# Substitutions in a minibinder against ribosomal protein bS6

The site on small ribosomal subunit protein bS6, from the Microgenomates group, posed a mixed chemical problem. Its strands carried nonpolar side chains among acidic and basic ones, and its loops offered backbone groups for hydrogen bonding. Covering such a surface displaces water from greasy and polar atoms alike.

Target sequence: MILFRAMRTYELVLILKNSLSEEKRKKLLESLKKTLGSLKVAKEEILGEKALAYPIKKEKSGYYYILSLEGETISLDFEKKLTVQEDILRHLVVRKK

Starting binder, 83 residues: QSRVEEAREAADRIIELFERDPNPSPEALEKLVKGFARALARAIRREITEELKDFIKKKLGKEQRLRLLQIASPYINALLAAQ

Predicted structure:
Amino acid sequence: MILFRAMRTYELVLILKNSLSEEKRKKLLESLKKTLGSLKVAKEEILGEKALAYPIKKEKSGYYYILSLEGETISLDFEKKLTVQEDILRHLVVRKK
Amino acid sequence: QSRVEEAREAADRIIELFERDPNPSPEALEKLVKGFARALARAIRREITEELKDFIKKKLGKEQRLRLLQIASPYINALLAAQ
């Protein structure tokens, strides 16, 4: 008998400081991924530099990522890290399924 | 349901603003975004989010959607944290 389990999918939009170097952006993204817990990154889309609708922390452009995440739940550690990280200008997690 | 209709009406007002001005001021968007964020936070996240995403994708281009997300995200996050 195959056990059914609810697989959830999420989409994460991240806007990072555009002033960060590529190395710092990659390190930040890797540190975030370490807090995902049961979630895995199914897809990573790098949209790159885009003009902001208004400046945030003196940045006029941001560096955009869209991550598709799969698993059970968003960990509190991950949500907290998104909120407290100075180099993240904006974030939004939407549950898709 | 009235919650879905409220969210659609709020999204429609945002879309109408973009139709008049492809690069609206943050102030103009913020006024409408507060209503949208409230409607979204009150709804069943998965069902309404997917329905509204499809509606918005039909009317707004990717760049306009990303600008909307920049403006809306802090309000949505604040409302979700209060729950």

All structures and effects here were computed, not measured, and rest on a model's assessment of the interface. Each candidate was compared with its parent, the best design up to that point. Target residues are labelled as such, and all others belong to the binder.

## Candidate 1: K53L

K53, on helix 3, lay close to another positive charge, target K96. With leucine there, the candidate came out far ahead in the prediction and became the parent. L53 only grazed target V94, while K57 gained a salt bridge to target E11. Relief of charge repulsion therefore seemed a likelier explanation than new packing.

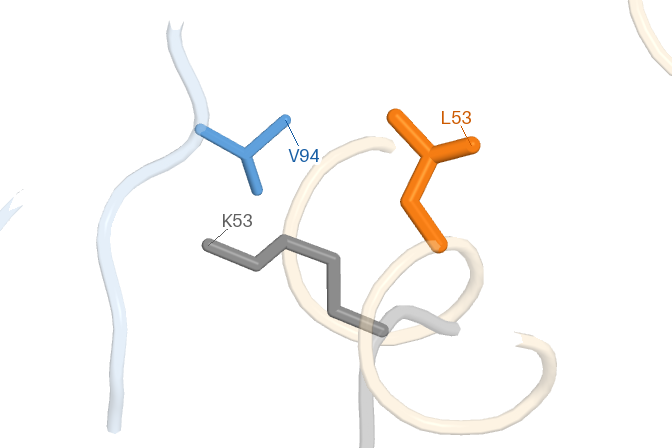
K53L beside target V94, with the old binder laid onto the new pose, the old side chain gray, the new one orange and the target blue. Only one of the repeated predictions is pictured each time, with dashes for its possible hydrogen bonds; the description keeps to bonds found in a majority of the models.

## Candidate 2: R65W and L68F

Neither R65 nor L68, both on helix 4, had a steady target contact. The pair of substitutions was predicted to be beneficial and was carried forward. W65 hydrogen-bonded to target E11 and packed against target V94, whereas F68 made no lasting contact. Tryptophan combines a broad nonpolar ring with an NH donor, which plausibly suited this mixed patch, although its effect was not isolated.

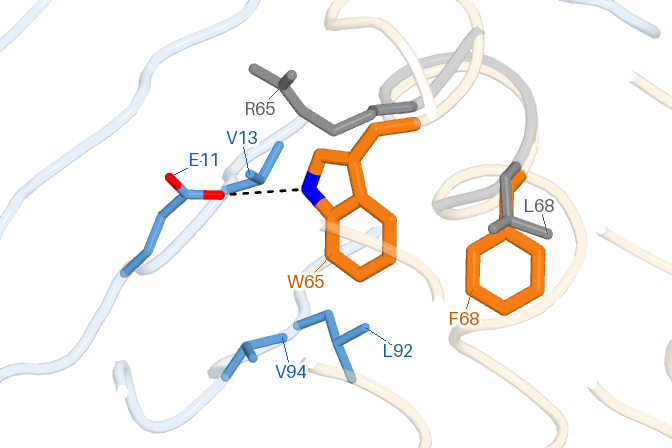
R65W and L68F with target E11, V13, L92 and V94.

## Candidate 3: L53V, K58D and S73H

On helix 3, L53 brushed target V94 and K58 brushed target K97. On helix 4, S73 rested against target L92. This candidate fell far behind in the prediction and was dropped. The binder could not be placed with confidence, so no contacts explained the loss. Crowding by the histidine ring was one possibility.

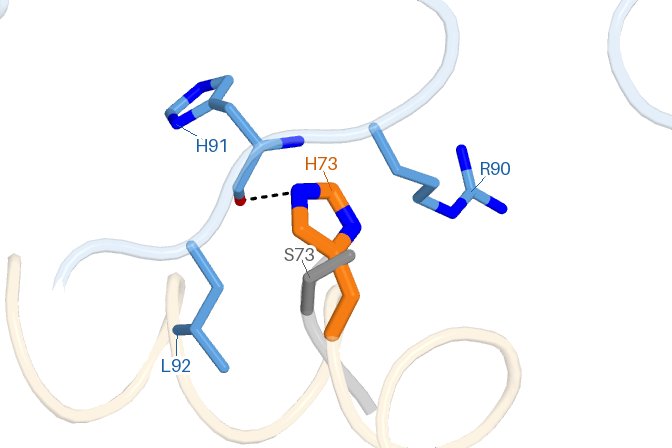
S73H with target R90, H91 and L92.

## Candidate 4: E51Y, W65R and S73W

E51, on helix 3, scarcely reached target K97, while W65 engaged target E11 and V94, and S73 met target L92. The combination was predicted to be strongly deleterious, and the parent stayed. No reliable pose emerged. Removing the ring at 65 or forcing one in at 73 might have hurt, but neither was tested alone.

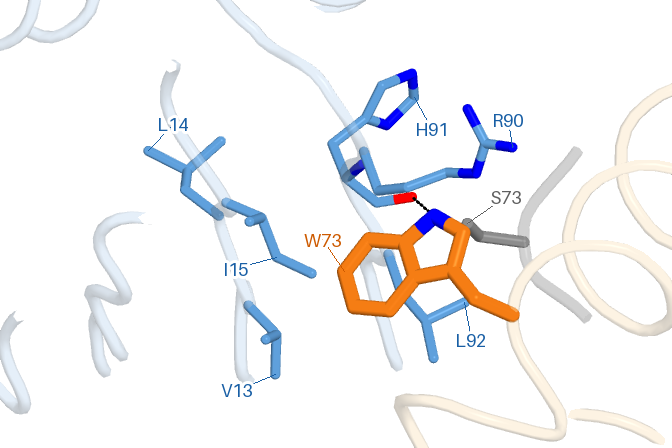
S73W with target V13, I15, R90, H91 and L92.

## Candidate 5: R67V, S73G and N77G

Along helix 4, R67 touched target A53, S73 touched target L92, and N77 hydrogen-bonded to the backbone of target H91. The prediction put this candidate far behind, and it was discarded. V67 and G77 made only glancing contacts, and G73 had no steady partner. Besides giving up packing and a hydrogen bond, the two flexible glycines may have destabilized the helix.

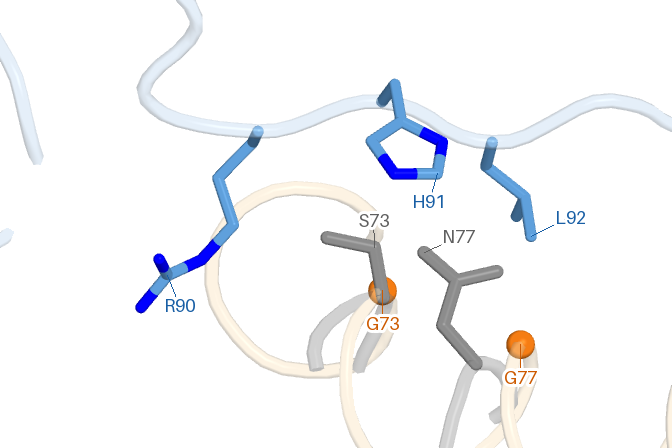
S73G and N77G with target R90, H91 and L92.

## Candidate 6: K62R and E63W

Early in helix 4, K62 formed a salt bridge with target E45 and leaned on target L47, while E63 paired with target K50. The substitutions were predicted to be neutral and were not kept. R62 preserved its bridge, but W63 merely skimmed target A51, suggesting that the charge pair at 63 was dispensable here.

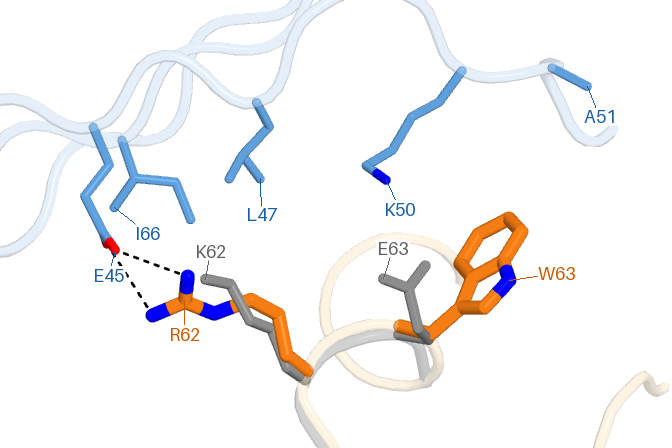
K62R and E63W with target E45, L47, K50 and A51.

## Candidate 7: K57R, L69A and L79V

K57, on helix 3, bridged to target E11. On helix 4, L69 lay against target V13 and L92, and L79 had no stable contact. This candidate came out ahead in the prediction and became the new parent.

A69 kept both nonpolar partners, and V79 remained off the interface. R57 left target E11 and packed against target K96 despite their like charges. Nearby, L53 settled onto target V94, and D54 gained packing on target K96 and a hydrogen bond to the backbone of target K97. A smaller residue at 69 may have let the helices sit closer, but the credit belonged to the set.

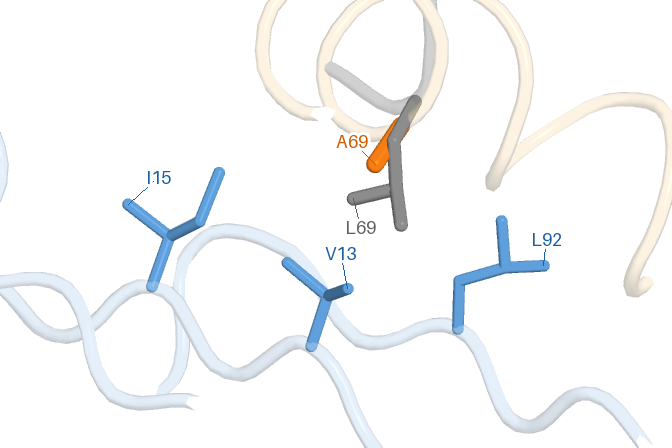
L69A with target V13, I15 and L92.

## Candidate 8: Q70E

Q70, midway along helix 4, nestled among target I15, L52, A53 and I56. It hydrogen-bonded to the backbone of target A53 and Y54, and its own backbone bonded to target R90. Glutamate drew level in the prediction, so glutamine stayed. E70 lost target I56 and Y54 but retained the other partners, probably because the two side chains have similar shapes.

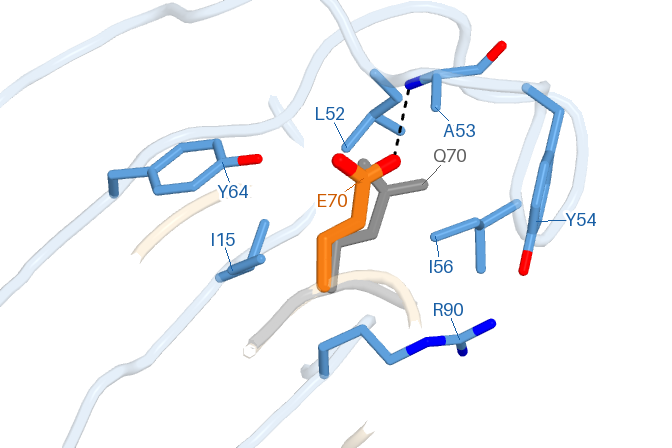
Q70E with target I15, L52, A53, Y54, I56 and R90.

## Candidate 9: F36L, Q70D and S73A

F36, on helix 2, had no regular target contact. Q70 lay against the loop around target A53, and S73 against target L92. The predicted effect was neutral, leaving the parent in place. D70 still touched target L52 and bonded to target A53 and R90, while A73 packed against target R90. New hydrogen bonds from E27 and E30 to target Y54 may have offset aspartate's shorter reach.

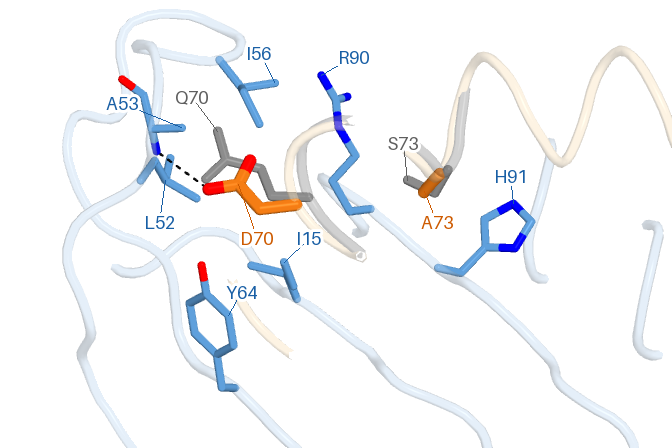
Q70D and S73A with target I15, L52, A53 and R90.

## Candidate 10: D54S, K58A and S73E

D54 engaged target K96 and K97, K58 grazed target K97, and S73 contacted target L92. The candidate came out neither ahead nor behind in the prediction and was set aside. S54 bonded to the backbone of target R95, and A58 had no steady contact. E73 formed a salt bridge with target R90 and hydrogen bonds with target H91. Losses elsewhere, including the bridge from E50 to target K97, may have cancelled these gains.

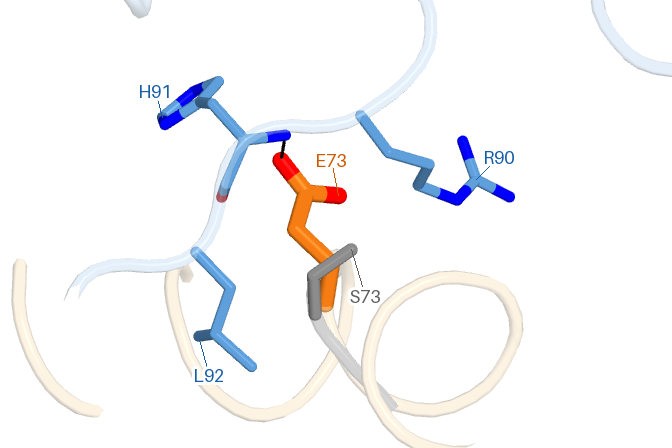
S73E with target R90, H91 and L92.

## Candidate 11: S73A

Here S73, the neighbour of target L92, was changed alone. Alanine was predicted to be neutral and was not adopted. It packed against target R90 instead, implying that the serine hydroxyl contributed little.

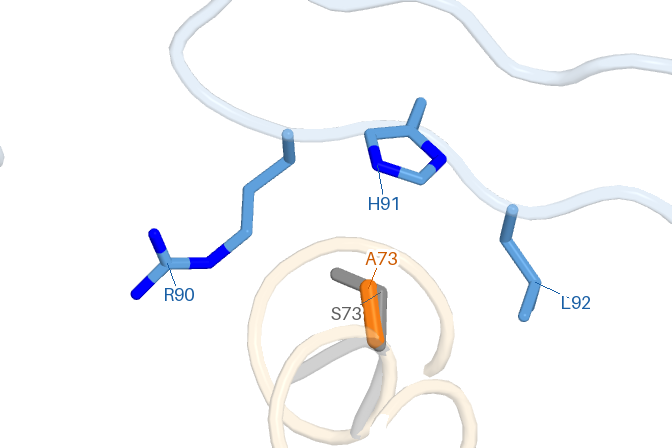
S73A with target R90, H91 and L92.

## Candidate 12: Q64N and S73A

Q64, on helix 4, lacked a steady partner, whereas S73 touched target L92. The prediction was about even, and the parent remained. A73 again met target R90, and N64 stayed out of contact, which probably explained why shortening it mattered little.

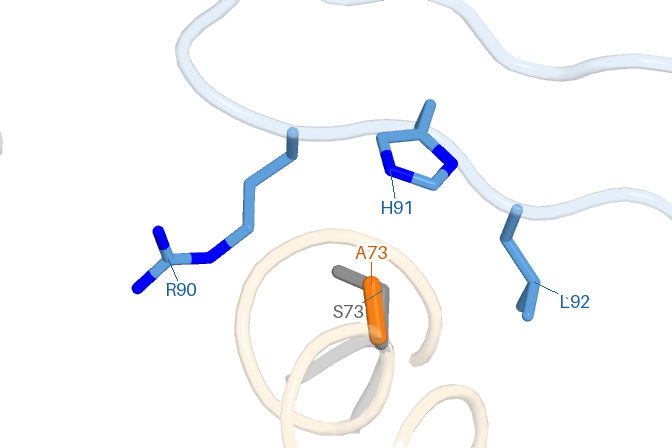
S73A beside target R90, H91 and L92.

## Candidate 13: R57E and I76V

R57 lay against the like-charged target K96, and I76, on helix 4, against target L92. Together the substitutions were predicted to be neutral, and neither was retained. V76 kept its contact. E57 bridged to target K96 but approached the acidic target E11, apparently trading one repulsion for another.

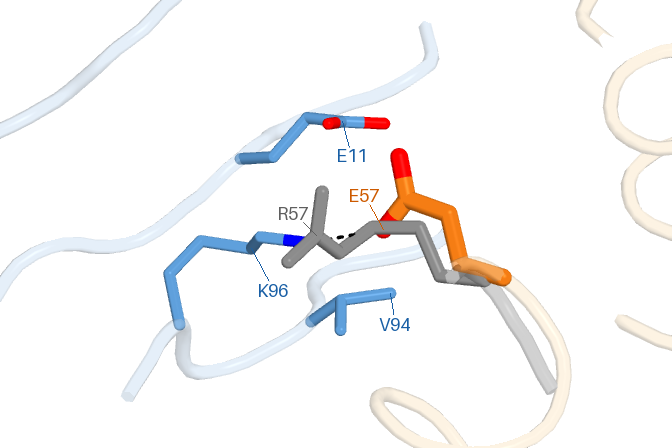
R57E with target E11, V94 and K96.

## Candidate 14: E50H

E50, on helix 3, formed salt bridges with target R95 and K97. Histidine roughly matched the parent in the prediction without replacing it. H50 packed against target V94 and R95 and bonded to the latter's backbone, perhaps compensating for the lost charge pairs.

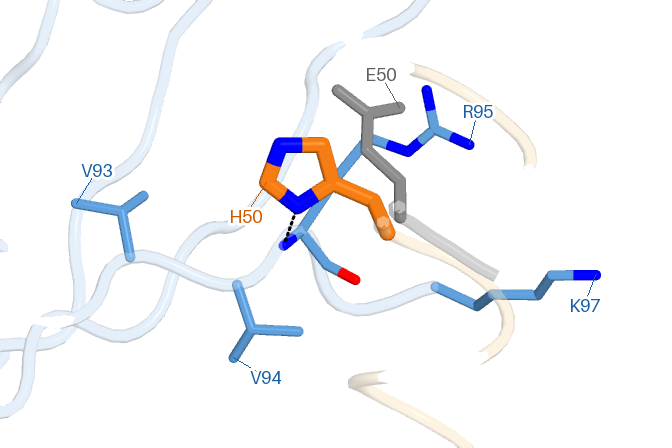
E50H with target V94, R95 and K97.

## Candidate 15: F68W, Q70I and P74E

On this parent's helix 4, F68 touched target L92, Q70 bonded to the backbone of target A53 and Y54, and P74 met target R90. The candidate came out behind in the prediction and was rejected.

W68 only brushed target L92, although E74 added a salt bridge to target R90. I70 still packed against target I15 and L52, but its nonpolar side chain could not hydrogen-bond to the loop. That loss was a plausible cause, since the tolerated E70 and D70 both kept a bond to target A53, but the accompanying substitutions could also have contributed.

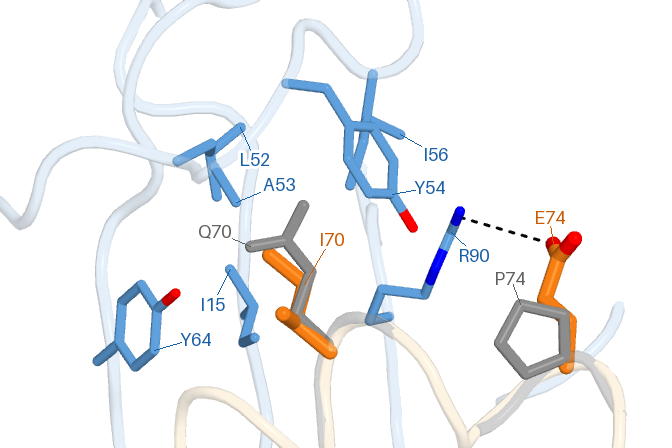
Q70I and P74E with target I15, L52, A53, Y54 and R90.

## Candidate 16: E47D, E63D and S73A

E47, on helix 3, just reached target K97, E63 paired with target K50, and S73 rested on target L92. A neutral prediction left the parent unchanged. D47 had no steady contact, D63 kept the bridge, and A73 met target R90. Acid length appeared unimportant at these two positions.

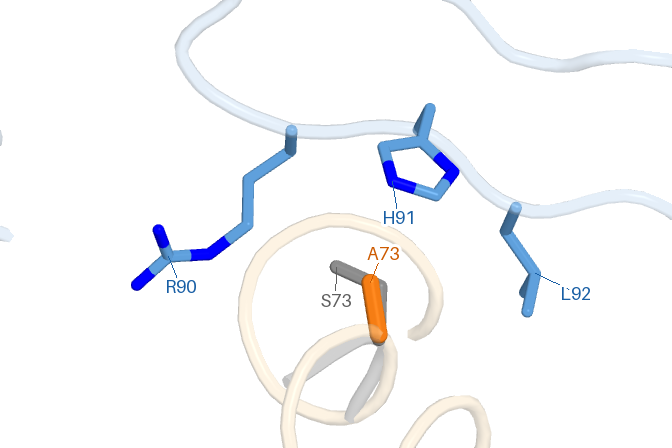
S73A near target R90, H91 and L92.

## Candidate 17: D54Q

D54 packed against target K96 and K97 and bonded to the latter's backbone. Glutamine was predicted to be neutral and was not carried forward. Q54 bonded instead to the backbone of target R95 and K96, suggesting that this end of the target accepted several polar arrangements.

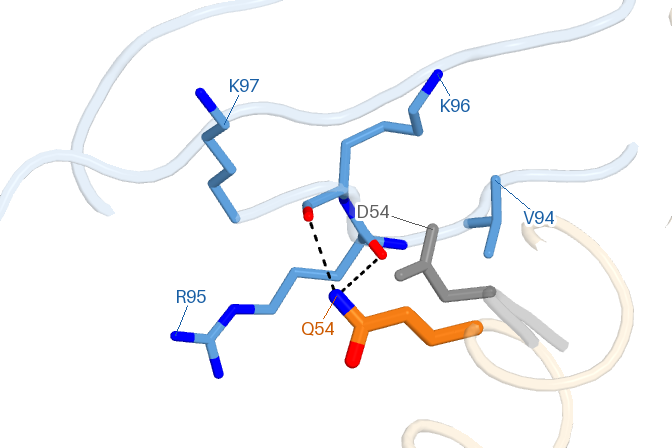
D54Q with target R95, K96 and K97.

## The resulting design

Candidate 7 was the best overall and came out far ahead of the start in the prediction, with a confidently modelled interface. It carried K53L, K57R, R65W, L68F, L69A and L79V.

Final sequence: QSRVEEAREAADRIIELFERDPNPSPEALEKLVKGFARALARAIRREITEELLDFIRKKLGKEQWLRFAQIASPYINAVLAAQ

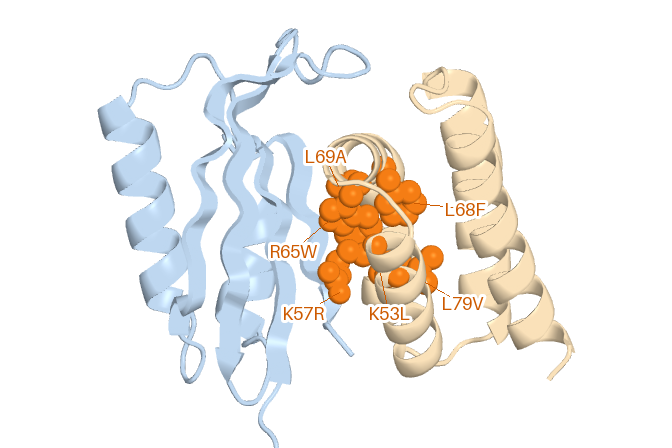
The whole final complex, with the target pale blue, the binder pale orange and side chains that differ from the start as orange spheres.

## What this target wants from a binder

The predictions favored a helix 4 with a nonpolar face against the target's strands. W65, F68, A69 and I76 covered the patch formed by target V13, L92 and V94, with L66 near target L47 and Y64. Tryptophan at 65 and alanine at 69 each arrived within a favorable combination. Position 70 appeared to need a polar side chain able to bond to the backbone of target A53, and position 73 accepted serine, alanine or glutamate.

On helix 3, the clearest predicted preference was for leucine over lysine at 53, near target K96. Positions 50, 54 and 57 tolerated other polar residues, and extra salt bridges did not reliably help.

The predictions argued against lysine at 53 and against combinations that put an aromatic ring at 73, arginine at 65, glycines at 73 and 77, or isoleucine at 70. Apart from the lysine, each of these warnings rested on several substitutions made together.